The binder covered one face of a helix on the polymerase beta nucleotidyltransferase domain-containing protein from Marinitoga, where exposed hydrophobic side chains lay beside glutamates, with a strand and charged loops at the margins. All structures and outcomes here were computed, not measured, so every effect on binding is a prediction.

Target sequence: MTFDIKEEYFNLIIKILKKHIQSCTIIIFGSRITGKSNEASDLDIAIDCGKKLDLITLFEIEEDFQDSNLPFRVDLIDWQRTSESFKNIILNNCMKIKI

Starting minibinder, 89 residues: SRAAQRAIQEGINLTKRIAQLIRYINLAKEEGEPLSPADLQRIRASIHKLMAQLNETMRRLAGMRLSKREREQVARIAAARAELERQIQ

Computed backbone of the complex, before any changes:
């Protein structure tokens, strides 16, 4: 656990994601990886499932995060819908977690 | 004040959530990935609920004593809200 988030919140995020997706790579990026964050900072994650996620699946994940007791917003993007230039920016400083 | 800062953060978060849901609707149109009528209604209902929460947050902020910086933040939230309203139409 090397990024700026409490373990209980990390476990909740993974639990929510596993409700909706499997065999995917979670790519954490942004201020919580660079160390320029606080407890209220957004958590930026990209999901790479090898194919585009259904938009309703993305919506349902967002609803579960909204309904959770996380003290910050999760900013969610689909890796397969992300431009190559932005992917390159993300890959320069990120953490990957397989689920 | 702490109450004003909490309400400002709430307003910022609400605008971001609404914007994301609008993006999903637009992506469905742009990429030919139609949402079912039921799913589209679920997303629109969530947008309306969040917009109502944003309106309430803005009303609370209007009744507070705000610093100059806080007033500037509220103005940015108000501008974002107006833009989101146009996108929902």

The binder's first helix carried L21, Y24 and L27 onto the target's L55, L58 and F59 patch. Its second helix set R42, I43 and S46 against that same F59. Each trial made swaps in the incumbent, the best binder so far, and they were carried forward only if the variant replaced it.

Trial 1 made the swaps L21→F, A28→Q, E31→Q and E33→D, and the predicted outcome for binding was a steep decline. Binder L21 had rested on target F59, and loop residue E33 had formed salt bridges with target K52 and R81. The variant could not be placed reliably, leaving its contacts and the responsible swap unknown.

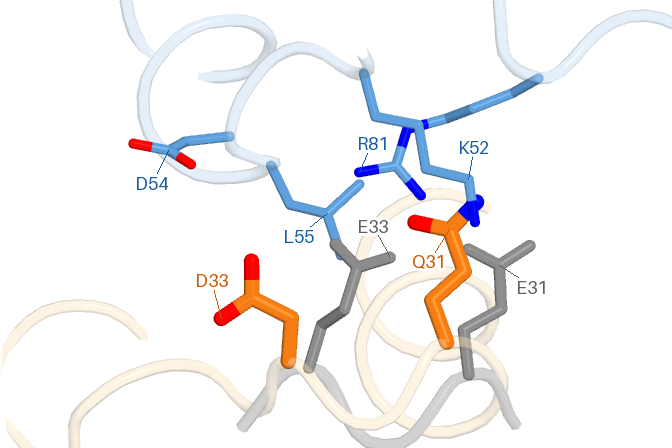
E33→D and E31→Q, overlaid on the earlier pose near target K52 and R81, with old side chains gray, new ones orange and target residues blue. The close-ups each come from a single predicted structure, whose polar contacts are dashed; only those that persist from model to model count as bonds in the text.

With E31→W in trial 2, the modelled association seemed to deteriorate sharply. The glutamate, at the end of the first helix, had only grazed target K52. Tryptophan lay against target R81, but binder Q20 lost its hydrogen bond to the target's L76 backbone and binder L27 left target L55. Accommodating the large ring may have shifted the helix.

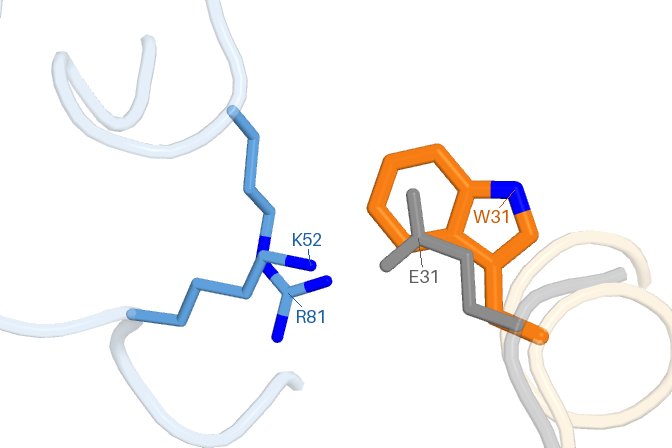
E31→W beside target K52 and R81.

Carrying K16→S, L21→M, Y24→F and L50→Y in trial 3, the binder was expected to attach much less firmly. Serine gave up the salt bridge to target D42, and phenylalanine the hydrogen bond to target E62, while methionine stayed on target F59. Binder Y50 gained contacts with target E63, Q66 and D67, but binder Q20 again lost its backbone bond. No swap could be blamed individually.

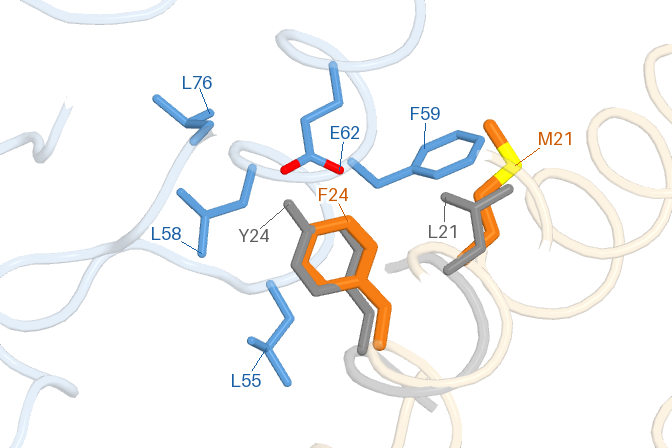
Y24→F and L21→M near target L58, F59 and E62.

Trial 4 introduced Y24→I, and the predicted outcome was an improvement. The tyrosine had packed against target L58, F59 and E62 and hydrogen-bonded to that glutamate. Isoleucine dropped the bond and contacted target L55, L58 and F59, while binder Q20 settled against target E62. A compact aliphatic side chain probably fitted this hydrophobic patch better. The variant became the incumbent.

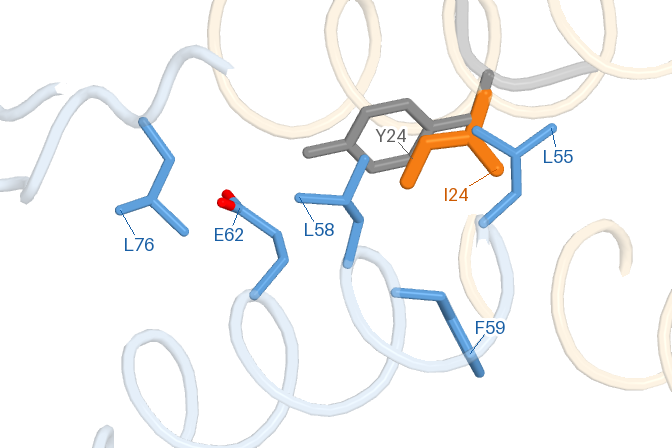
Y24→I among target L55, L58, F59 and E62.

With D39→Y in trial 5, the computed association seemed to deteriorate. The aspartate, on the second helix, had lain against target I56. Tyrosine kept that contact, reached target F59 and hydrogen-bonded to target E60. However, binder I24 came off target L55 and binder S46 off target F59, suggesting that the rigid ring disturbed the surrounding fit.

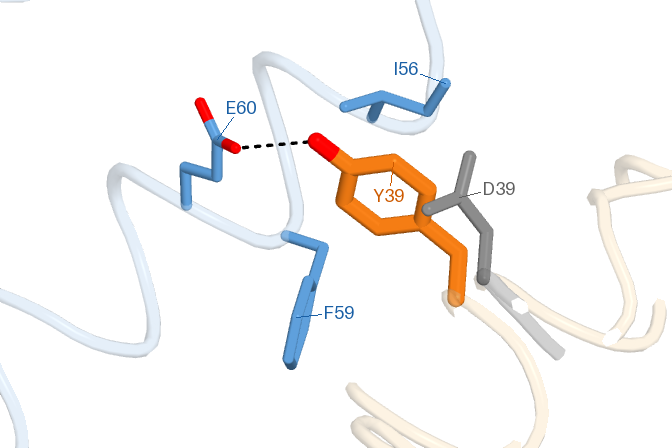
D39→Y beside target I56, F59 and E60.

Carrying R17→E, I24→R, D39→S and R42→V in trial 6, the binder was predicted to attach far less firmly. No trustworthy pose emerged. Putting a charge where binder I24 had met the hydrophobic patch was plausibly costly, as was removing binder R42's salt bridge to target E60, but neither was tested alone.

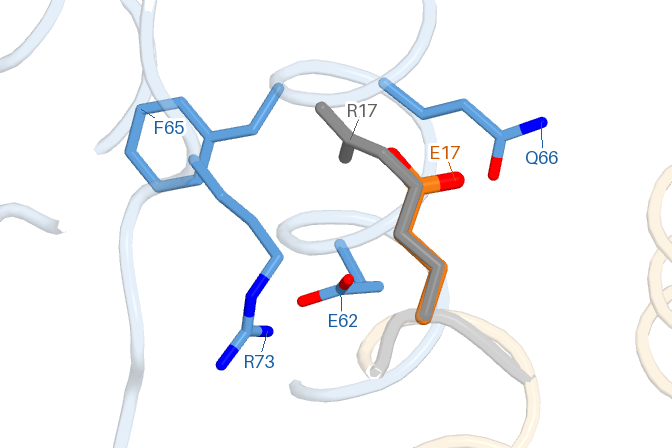
R17→E, overlaid on the earlier pose near target E62, Q66 and R73.

Trial 7 combined K16→T, R17→M, L27→I and I43→A, and the outcome was a large decline in predicted binding. In the incumbent, K16 and R17 had both leaned on target R73, L27 on target L55 and R81, and I43 on target F59. Alanine may have left that phenylalanine poorly covered, though the variant's placement was too uncertain to tell.

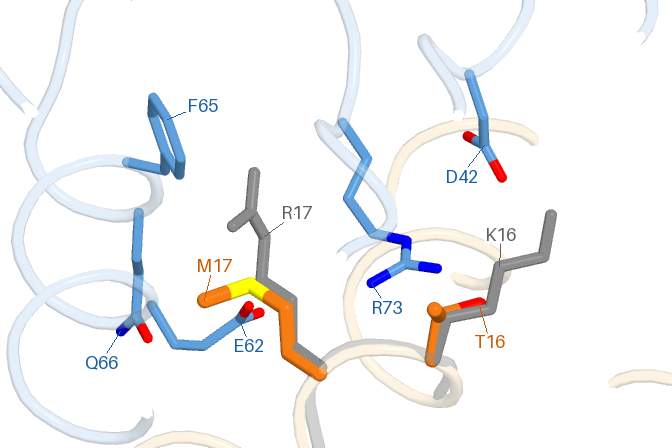
R17→M and K16→T, overlaid on the earlier pose near target D42, Q66 and R73.

With A4→G, Q9→R, L21→A and I24→Y in trial 8, the modelled association seemed to deteriorate badly. Binder positions 4 and 9 had no lasting target contact before or after. Alanine at 21 scarcely reached target F59, and the restored tyrosine regained its hydrogen bond to target E62, while binder K16 lost its salt bridge to target D42. Thinner packing or a helix-loosening glycine could have contributed.

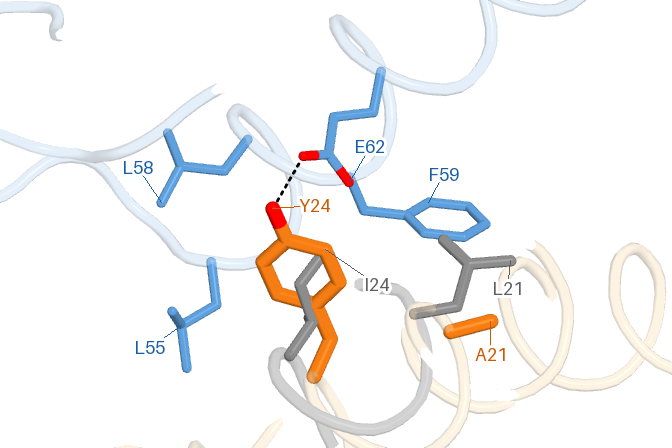
I24→Y and L21→A near target L55, L58, F59 and E62.

Carrying L50→N in trial 9, the binder was expected to attach about as firmly, and the incumbent stayed. This second-helix position traded packing against target Q66 for a hydrogen bond to it. The glutamine offers both methylenes and an amide, which may be why either partner served.

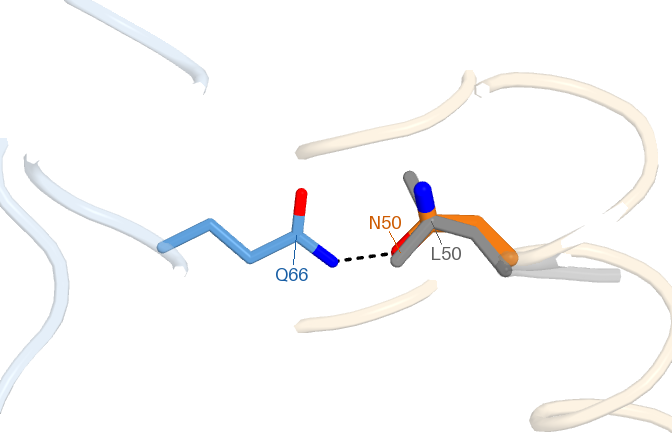
L50→N beside target Q66.

Trial 10 brought Q9→E, K16→Y, R17→K and Q20→H to the first helix, and the predicted result was a severe decline. Position 9 remained out of contact. Tyrosine kept to target R73 but could not form the salt bridge with target D42, and lysine at 17 retained only target Q66. Histidine lost both the packing against target E62 and the bond to the target's L76 backbone. Together these losses probably loosened the polar edge.

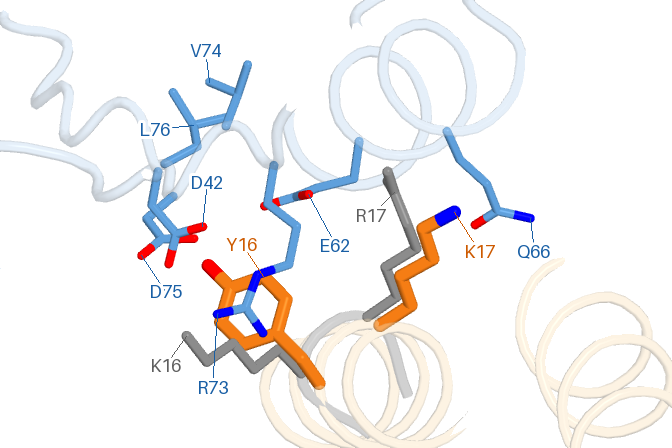
R17→K and K16→Y near target D42, Q66 and R73.

With D39→L in trial 11, the computed association seemed to hold, and the swap was not kept. Leucine added target F59 to the existing contact with target I56. Binder L35 picked up target L55 as binder I24 lost it, so hydrophobic contact may have been mostly redistributed.

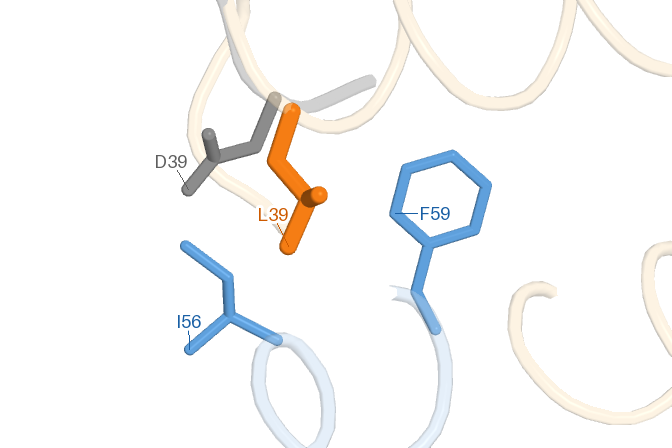
D39→L beside target I56 and F59.

Carrying K16→D, Q20→Y, L35→F and D39→M in trial 12, the binder was predicted to attach with roughly equal firmness, leaving the incumbent in place. Aspartate turned the salt bridge with target D42 into a meeting of like charges, while tyrosine preserved the bond to the target's L76 backbone. The loop phenylalanine covered target L55 and I56, and methionine spanned target I56 and F59. The added packing may have offset the repulsion.

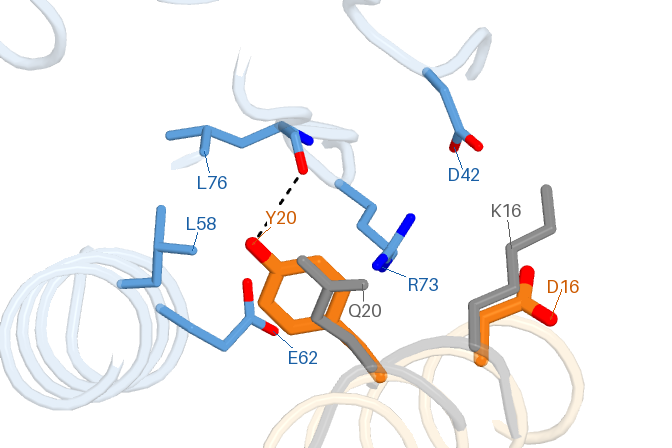
Q20→Y and K16→D near target D42, E62, R73 and L76.

Trial 13 made the swaps R17→F, E33→K, D39→N and L50→N, and the predicted outcome for binding was an improvement. Arginine had lain against target Q66 and R73, whereas phenylalanine lay along target E62, E63 and Q66. Binder position 33 had no stable contact either way, N39 stayed on target I56, and N50 only brushed target Q66. Covering the aliphatic stems of polar residues, and removing a positive charge near target R73, may have helped, although no swap was isolated here. All four passed into the new incumbent.

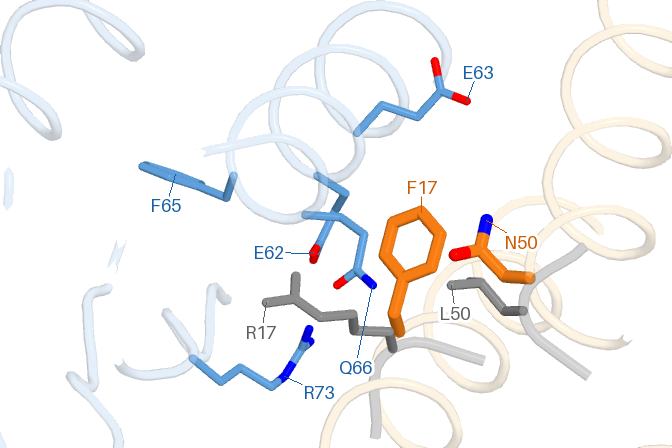
R17→F and L50→N near target E62, E63, Q66 and R73.

With F17→Y in trial 14, the modelled association seemed unchanged. The ring still lay along target E62, E63 and Q66, and its hydroxyl apparently added little. Binder N50 gained a hydrogen bond to target Q66 as binder S46 lost one to target E63. The incumbent kept its phenylalanine.

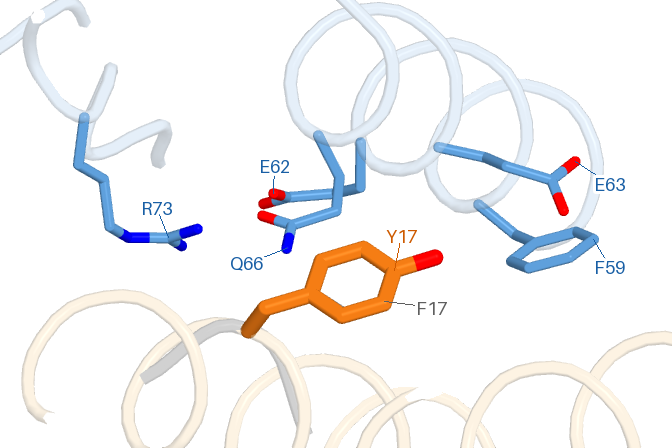
F17→Y beside target E62, E63 and Q66.

Carrying N13→T, F17→R, L27→I and E85→Q in trial 15, the binder was expected to attach about as firmly as the incumbent, which stayed. Threonine packed against target R73, isoleucine kept leucine's contacts with target L55 and R81, and position 85 on the third helix remained out of contact. Arginine gave up target E62 and E63 and brought its charge close to target R73. Either that cost little or the accompanying swaps compensated.

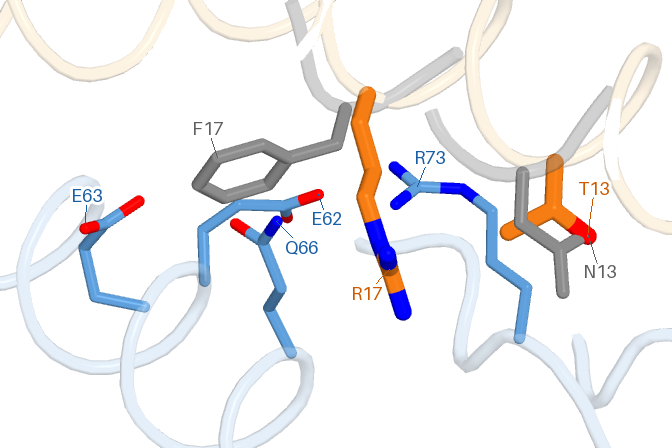
F17→R and N13→T near target Q66 and R73.

Trial 16 combined L21→A, I24→Y, L27→I and S46→R, and the predicted outcome was essentially no change, so none was kept. This time alanine stayed against target F59. Tyrosine again bonded to target E62, and isoleucine retained target L55 and R81. Where serine had hydrogen-bonded to target E63, arginine formed salt bridges with target E63 and D67 and a hydrogen bond to target Q66. That charge match may explain why the swaps at 21 and 24 fared better than in trial 8, though other residues differed too.

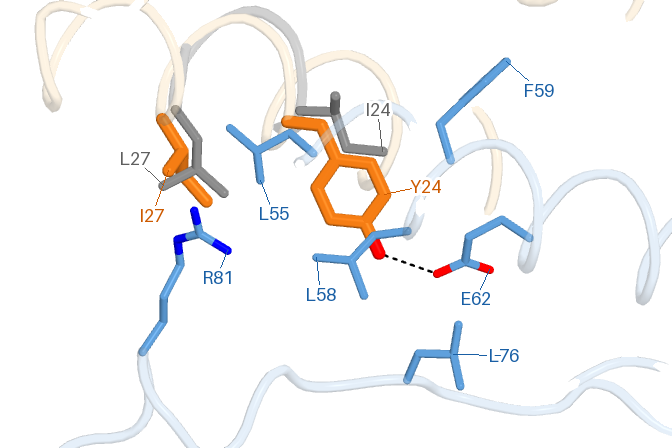
I24→Y and L27→I near target L55, F59, E62 and R81.

With I43→R in trial 17, the computed association seemed to deteriorate greatly. Arginine still touched target F59 and even added a salt bridge to target E63. But binder L35 and N39 left target I56, and binder R42 left target F59. A long, charged side chain within the hydrophobic contact probably unseated the second helix.

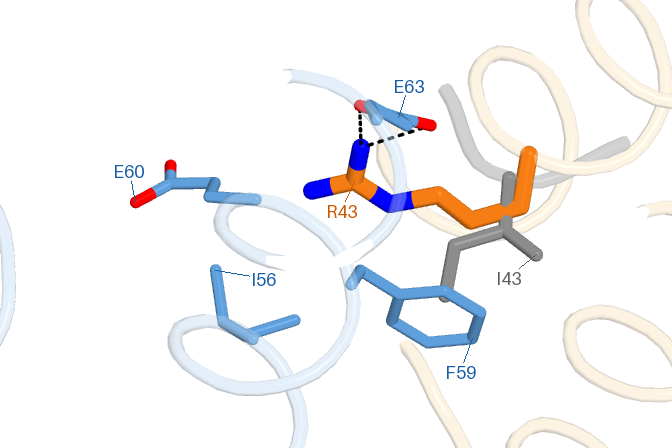
I43→R among target I56, F59, E60 and E63.

Carrying N13→M, F17→M, E31→D and I43→V in trial 18, the binder was predicted to attach with similar firmness, and the incumbent stood. Methionine at 13 packed against target F72 and R73, where asparagine had made only glancing contact. The others preserved their partners on the target: E62, E63 and Q66 for binder M17, K52 and R81 for binder D31, and F59 for binder V43. Keeping the chemical character was apparently enough.

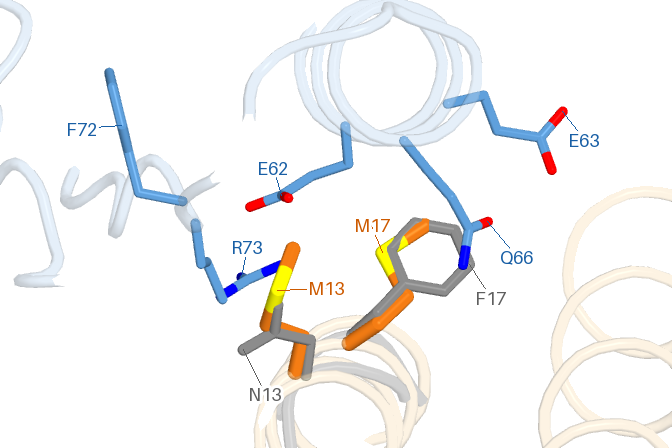
F17→M and N13→M near target E62, Q66, F72 and R73.

The best design overall came from trial 13 and carried R17→F, Y24→I, E33→K, D39→N and L50→N. Its predicted binding was far better than the starting design's, and its interface was modelled with confidence.

Final sequence: SRAAQRAIQEGINLTKFIAQLIRIINLAKEEGKPLSPANLQRIRASIHKNMAQLNETMRRLAGMRLSKREREQVARIAAARAELERQIQ

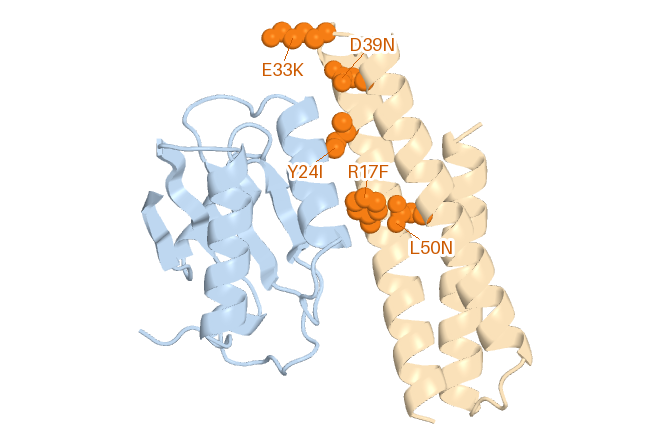
The whole final complex, with the target pale blue, the binder pale orange and side chains that differ from the start as orange spheres.

The predictions favored compact hydrophobic side chains over the target's L55, I56, L58 and F59, supplied by binder L21, I24, L27, L35 and I43. Isoleucine at 24 was the only swap to improve predicted binding on its own. At binder position 17 they favored phenylalanine along the target's E62, E63 and Q66, with tyrosine equivalent, and methionine or even arginine tolerated alongside other swaps.

Around that center, the favored binder had Q20 donating a hydrogen bond to the target's L76 backbone, an acid at 31 facing target K52 and R81, and R42 and S46 meeting target E60 and E63. Binder K16 paired with target D42, though one variant dispensed with that bridge at no net cost. Binder positions 39 and 50 accepted either modest polar or aliphatic side chains. The predictions argued against arginine at binder position 43, tryptophan at 31 and tyrosine at 39, each of which gained a contact of its own while other binder residues lost theirs.